Side-chain swaps in a nanobody against an Smr domain-containing protein

The target was an Smr domain-containing protein from Bacillota, with this sequence: MVAAVNLEAGMPTVEIALRRLELGLSDARMRHAAAVRLIHGYGSSGRGGAIHDGVHSHLARMKSQGKIREFVPGEEFSPFSQQARNALALCPELSRDRDFARENRGVTLVVL

The starting binder was a nanobody, numbered here sequentially rather than by an antibody scheme: EVQLVESGGGLVQAGGSLRLSCVASGIDISGNFLAWYRQPPGNERDWVATIYEERTRYADSVKGRFTVSRDNAKNTLYLQMNSLEPEDTATYYCWDFDNFIWGQGTLVTVSS

In silico complex, binder last:
Amino acid sequence: MVAAVNLEAGMPTVEIALRRLELGLSDARMRHAAAVRLIHGYGSSGRGGAIHDGVHSHLARMKSQGKIREFVPGEEFSPFSQQARNALALCPELSRDRDFARENRGVTLVVL
Amino acid sequence: EVQLVESGGGLVQAGGSLRLSCVASGIDISGNFLAWYRQPPGNERDWVATIYEERTRYADSVKGRFTVSRDNAKNTLYLQMNSLEPEDTATYYCWDFDNFIWGQGTLVTVSS
Repeated sequence: MVAAVNLEAGMPTVEIALRRLELGLSDARMRHAAAVRLIHGYGSSGRGGAIHDGVHSHLARMKSQGKIREFVPGEEFSPFSQQARNALALCPELSRDRDFARENRGVTLVVL
Repeated sequence: EVQLVESGGGLVQAGGSLRLSCVASGIDISGNFLAWYRQPPGNERDWVATIYEERTRYADSVKGRFTVSRDNAKNTLYLQMNSLEPEDTATYYCWDFDNFIWGQGTLVTVSS
């Protein structure tokens, strides 16, 4: 079961997007979701991916603190990536996710 | 019945070569992400190589020595192993990421 969390609605600051991330992950844990799709977008207007980068930095810290088991940038979401292979070992259903092998820079998968 | 069957394992001297095969039956593996893994005695299963269409990726420990390939007409995945070292001793498994299926494994023993 993969829950979805929209971080980009209303063009928030990175700080607001990260607060949505924390609340969304907390909600997903309470619902017993195995994984979460974070929808954060990437540079569609050519302004780059500040939320994308901020989300990945934040998730890396959360993983090191043991708060999540793994995360996978959408652009790395295939068996060619070690992060994806780790995530698939923990949550095999991710190989059937609609973003699997799509290199979608606008999403990130988190294994709780 | 759906299965993957590895073969070609055996005892080989260090520096030697061996070719493993993984034949699929009951499923068509063309267009799937396929991989070789290995499990050294008393250890966890380690990733070796992934292939998708013409794209390949290898674990650092086997780069330049191992080559993964596929023959879609024979529904078969191959692993050519050259310059074998005692550290390559393991049971080798094939894996289909799209169908969630492991083979039964084939033992490779590299003597010094």

All structures and changes in binding described here were computed, not measured.

In round 1, the swap T56->F was predicted to leave binding about the same. This position in the binder's second binding loop, CDR2, only grazed target F80, and the much larger phenylalanine did no more. The starting design remained the template, the best design so far, on which the next swap was made.

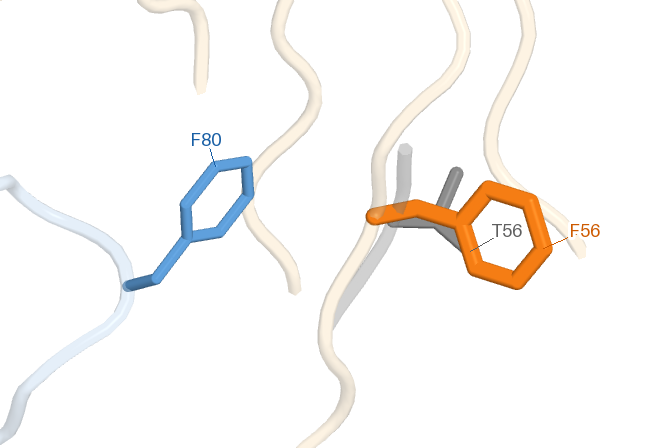
T56->F beside target F80, with the old side chain in gray, the new one in orange and target residues in blue. Throughout, dashed lines are the polar contacts of just the one model drawn; the text follows the consensus of the predictions, so the two can differ.

Round 2 tried T50->L, and the variant was predicted to bind worse. In CDR2, T50 lay against target P79 and F80 and formed a hydrogen bond to the backbone of P79. Leucine kept the packing but has no hydroxyl, and the lost bond was a likely cause of the decline. The template kept T50.

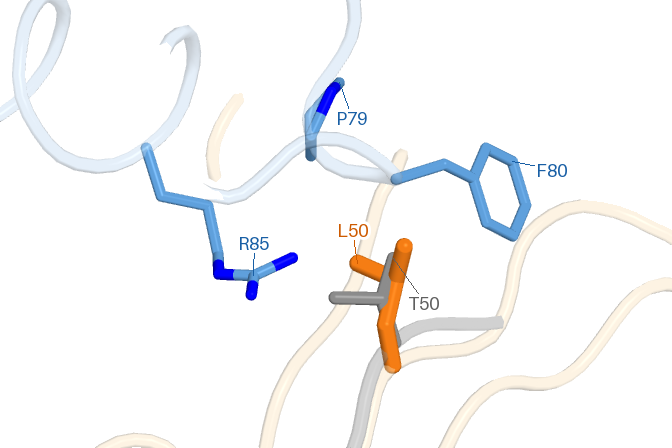
T50->L with target P79, F80 and R85.

With F100->V in round 3, the nanobody was predicted to bind better. In the binder's CDR3 loop, both the old phenylalanine and the new valine rested on target P92, so the contacts alone did not explain the gain. A compact, branched side chain may have fitted beside the proline more easily than an aromatic ring. The V100 variant became the template.

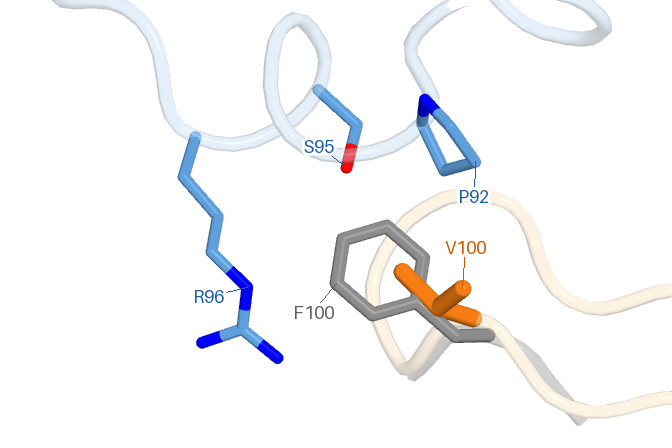
The binder swap F100->V near target P92, S95 and R96.

The swap in round 4, F33->L, gave a design predicted to bind far worse. From the CDR1 loop, F33 had nestled among target S78, P79, F80, F100 and A101, bridging two stretches of loop. With leucine there, the binder could not be placed reliably on the target, so its new contacts were unknown. Leucine is hydrophobic too, but probably could not cover the same surface as a broad, flat ring. F33 stayed.

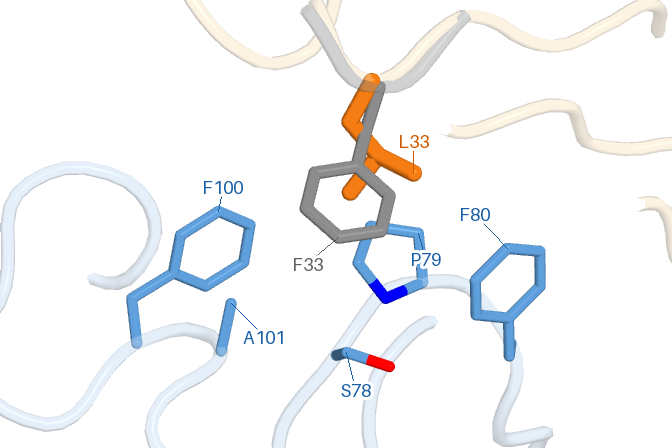
F33->L, overlaid on the template's pose, with target S78, P79, F80, F100 and A101.

Round 5 brought R57->M and no real change in predicted binding. Arginine at this CDR2 position leaned on target F80, and so did methionine. Both have long, flexible chains, which suggested that this contact did not need the positive charge. The template retained R57.

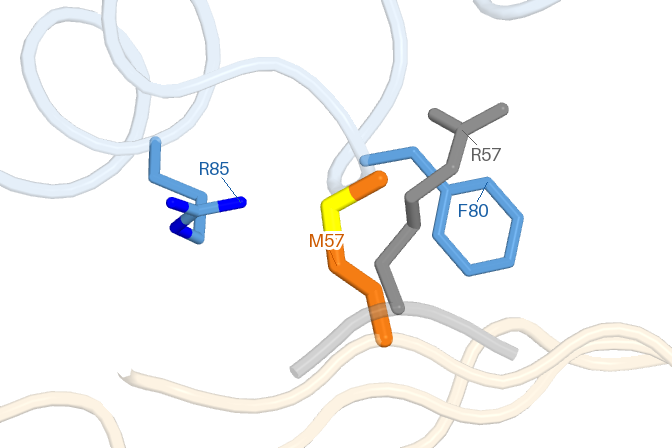
R57->M alongside target F80 and R85.

In round 6, the design carrying D98->E was predicted to bind better. The CDR3 aspartate had only skimmed target S95 and R96, whereas glutamate settled against target F100. The two acids share a charge and differ by one methylene group, so the gain plausibly came from the longer reach. E98 joined V100 in the template.

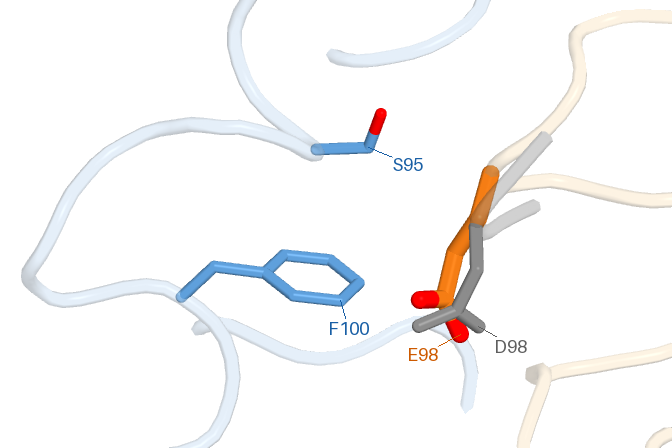
D98->E with target S95 and F100.

R57->K, in round 7, was predicted to bind about as well as the template. In the model of the updated template, R57 both lay against target F80 and hydrogen-bonded to its backbone. Lysine, another long, positively charged hydrogen-bond donor, reproduced both interactions, which probably explains the tie. The swap was not kept.

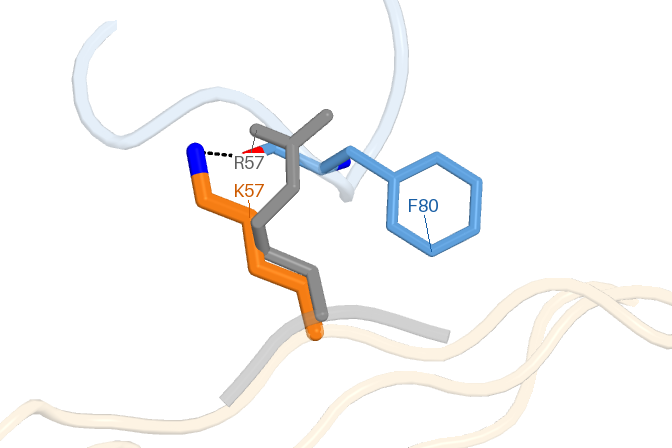
R57->K next to target F80.

Round 8 tested F33->I, which was predicted to bind much worse. No dependable model of the complex emerged to show what became of the ring's contacts with target S78, P79, F80, F100 and A101. Isoleucine branches closer to the backbone than leucine, yet both fared badly, suggesting that hydrophobicity alone was not enough here. The template was unchanged.

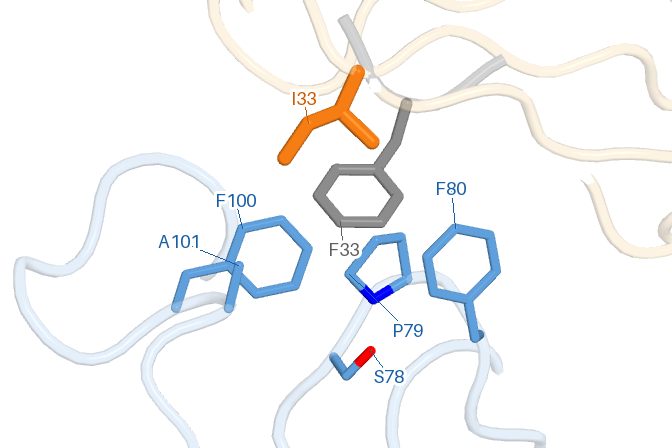
F33->I among target S78, P79, F80, F100 and A101.

For I51->A in round 9, predicted binding hardly moved. Although it sits next to T50 in CDR2, I51 had only a glancing contact with target F80, as did alanine. Trimming the side chain apparently removed little that the interface used. I51 remained in the template.

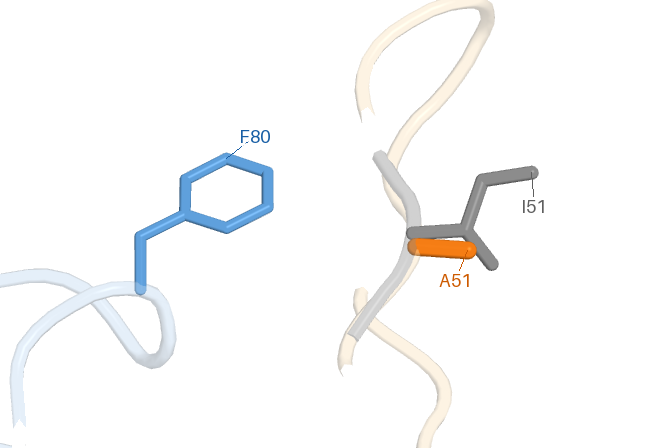
I51->A shown with target F80.

In round 10, T56->M made no appreciable difference to the prediction. Methionine is longer and more flexible than threonine, but it too stayed at the fringe of target F80 and found no new partner. The template kept T56.

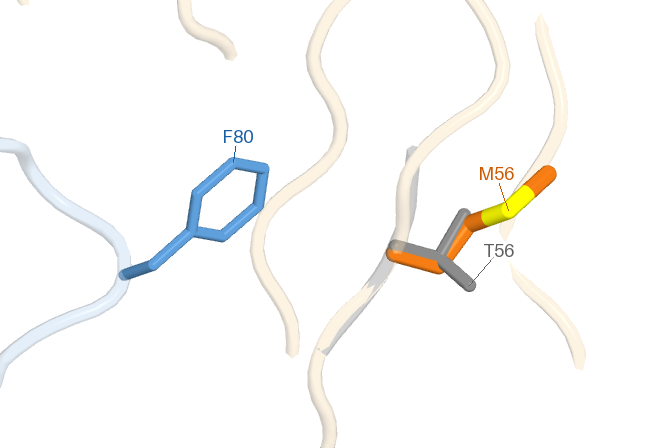
T56->M near target F80.

Round 11 introduced I51->Y, and the variant was predicted to bind much as before. Tyrosine brushed target F80 as lightly as isoleucine had. Since neither a small side chain nor a large one mattered here, position 51 probably contributed little to recognition. The swap was set aside.

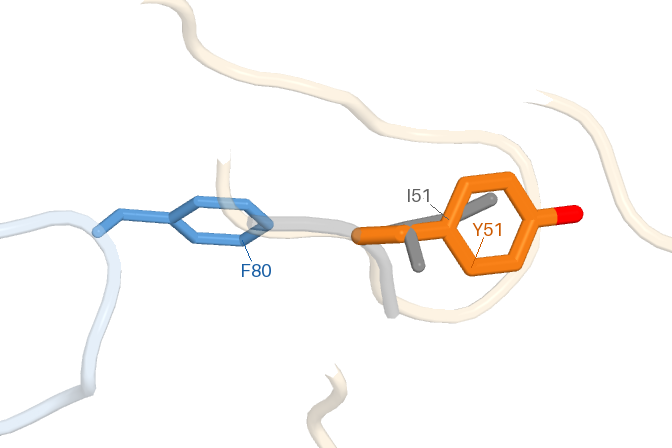
I51->Y beside target F80.

After F33->M in round 12, the nanobody was predicted to bind far worse. Phenylalanine had spanned the target loops around P79 and F100, while the methionine variant had no convincing placement. Methionine can bend to fit many hydrophobic sites, but that flexibility seemed a poor substitute for a rigid aromatic face. F33 was retained.

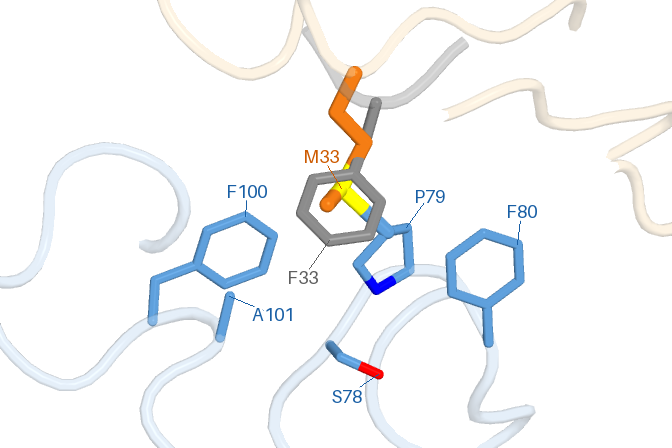
F33->M with target S78, P79, F80, F100 and A101.

Round 13 made the swap V100->I, and the result was predicted to bind better. Valine had packed only against target P92, and isoleucine held that contact while reaching E93 and R96 in the same helical stretch. Even charged residues have nonpolar carbons along their side chains, and the added carbon of isoleucine probably made use of such surface while preserving valine's branched shape. The template now carried E98 and I100.

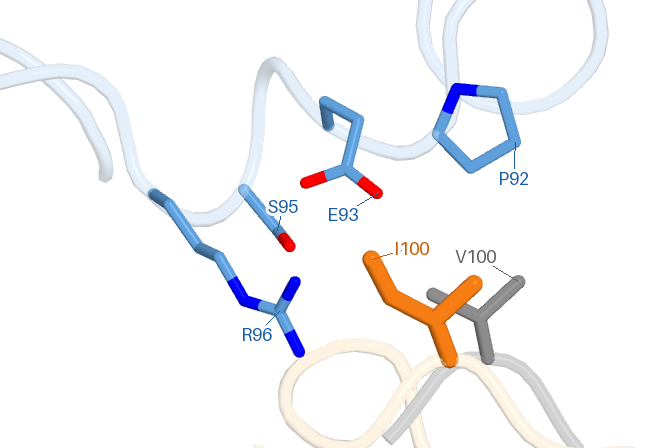
V100->I against target P92, E93, S95 and R96.

In round 14, I100->Y was predicted to bind far worse. Tyrosine still lay against target P92 and R96, and it gained hydrogen bonds to S95 and the backbone of P92, but it lost the contact with E93. These changes did not readily account for so large a drop. Phenylalanine had also done worse here than valine, so an aromatic ring may have been awkward to accommodate. New hydrogen bonds need not be a net gain, since polar groups give up bonds with water to form them. I100 stayed.

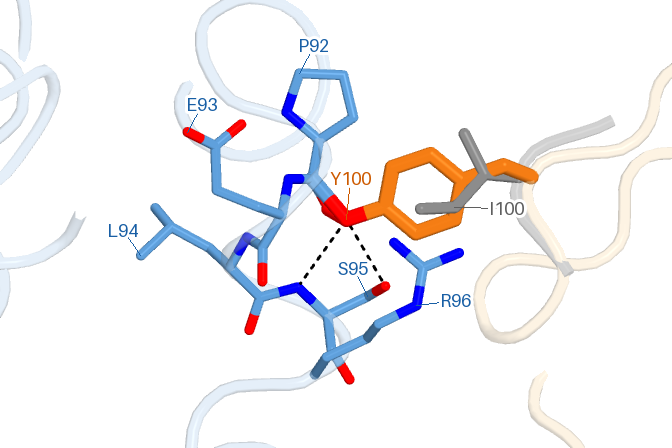
I100->Y with target P92, E93, L94, S95 and R96.

The variant in round 15, F97->H, was predicted to bind much worse. In CDR3, F97 had pressed against target P79, R85 and L88, while a backbone hydrogen bond linked it to target S95. The histidine complex was too uncertain for its contacts to be read. Histidine is also a flat ring, but smaller and more polar, so this site probably depended on the hydrophobic bulk of phenylalanine. The template kept F97.

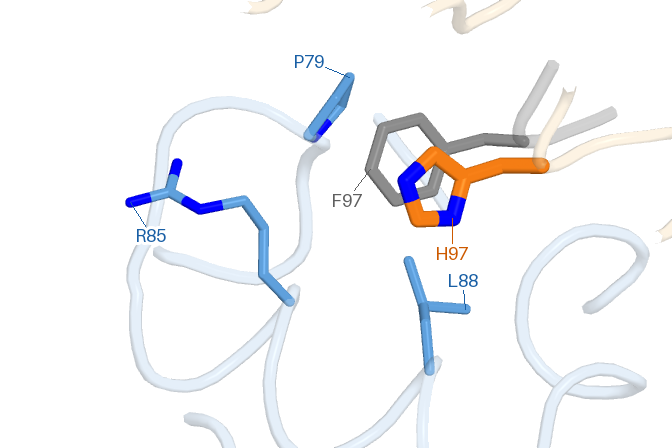
F97->H among target P79, R85 and L88.

R55->Y left predicted binding essentially level in round 16. Both side chains at this CDR2 position packed against target F80. Arginine's guanidinium group and tyrosine's ring each offer a flat surface to an aromatic neighbor, which may be why they were interchangeable. R55 was left in place.

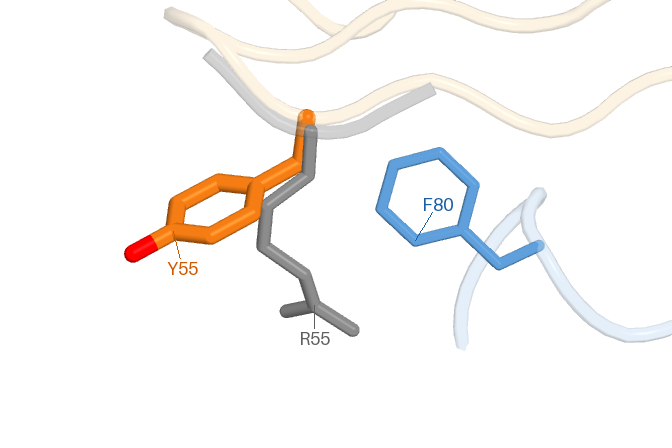
R55->Y alongside target F80.

In round 17, T56->S was predicted to bind neither better nor worse. Serine, like threonine, made only marginal contact with target F80. Together with phenylalanine and methionine, it pointed to a position where size and polarity mattered little. The template did not change.

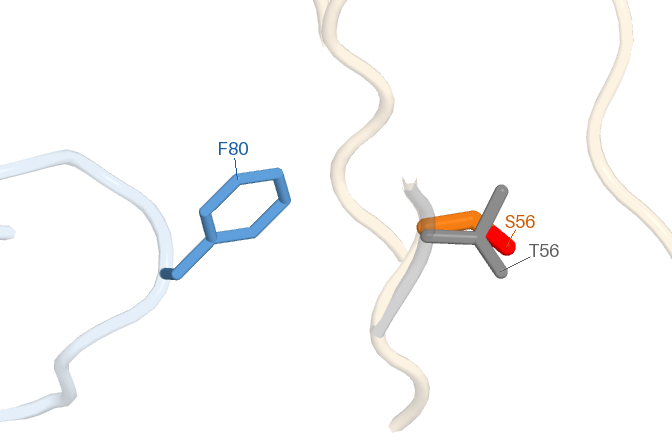
T56->S next to target F80.

Round 18 tried F33->G, giving a nanobody predicted to bind far worse. Glycine removed the entire side chain that had met target S78, P79, F80, F100 and A101, and no trustworthy arrangement of the complex was found. The swap presumably left a gap in the interface, and it may also have loosened CDR1. It was discarded.

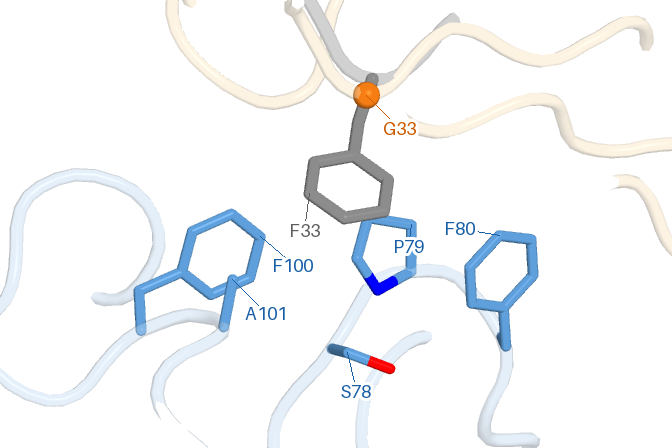
F33->G with target S78, P79, F80, F100 and A101.

With T50->Y in round 19, the design was predicted to bind much worse. Threonine had fitted against target P79 and F80 while bonding to the P79 backbone, and the tyrosine variant could not be positioned with confidence. Tyrosine has a hydroxyl too, but at the far end of a bulky ring. Read alongside leucine, this suggested a need for a small side chain with its hydroxyl close to the main chain. T50 was kept.

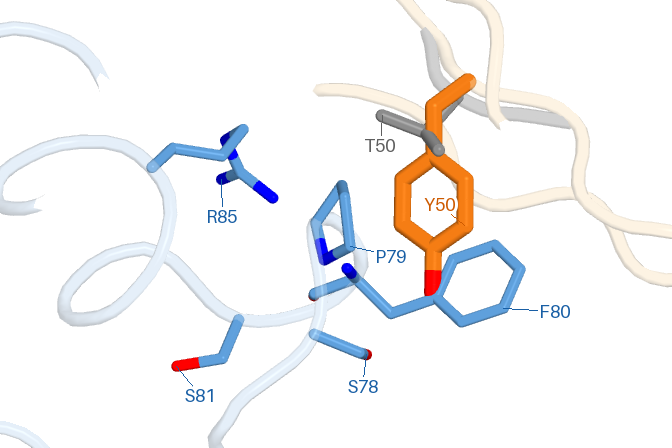
T50->Y, overlaid on the template's pose, with target S78, P79, F80, S81 and R85.

The best design overall was the template from round 13, which differed from the start by D98->E and F100->I, the latter reached by way of valine. It was predicted to bind far better than the starting nanobody, and its interface was modelled with confidence. Its sequence was: EVQLVESGGGLVQAGGSLRLSCVASGIDISGNFLAWYRQPPGNERDWVATIYEERTRYADSVKGRFTVSRDNAKNTLYLQMNSLEPEDTATYYCWDFENIIWGQGTLVTVSS

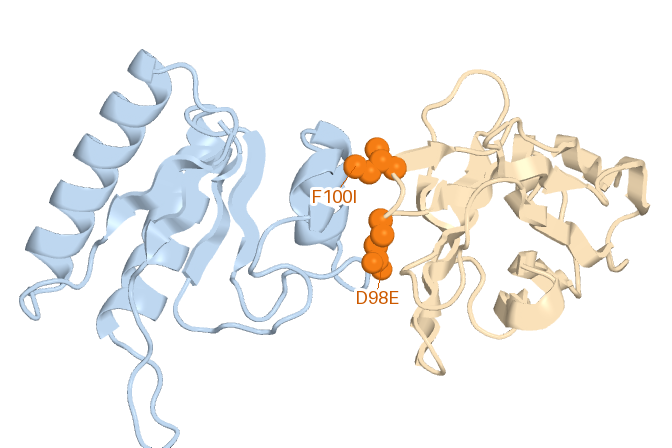
The whole final complex, with the target in pale blue, the binder in pale orange and the changed side chains, E98 and I100, as orange spheres.

Taken together, the predictions favored a binder anchored by two phenylalanines and a threonine. Binder F33 covered target S78, P79, F80, F100 and A101, binder F97 met target P79, R85 and L88, and the small T50 supplied a hydrogen bond to the target backbone at P79. The gains came in CDR3. Position 98 did better with glutamate, which reached target F100 and, in the final model, had a backbone hydrogen bond with target R96. Position 100 did best with the branched, aliphatic isoleucine against target P92, E93 and R96.

Around target F80 the predictions were more permissive. Binder position 55 accepted tyrosine, position 57 accepted other long side chains, and positions 51 and 56 tolerated everything tried, all without gain. Binder W47 and Y52 contacted target R85 and F80, respectively, but were never varied, so their importance was untested. The predictions argued against giving up the ring at binder position 33, putting a smaller, more polar ring at 97, replacing the threonine at 50 with something bulkier, and placing an aromatic side chain at 100.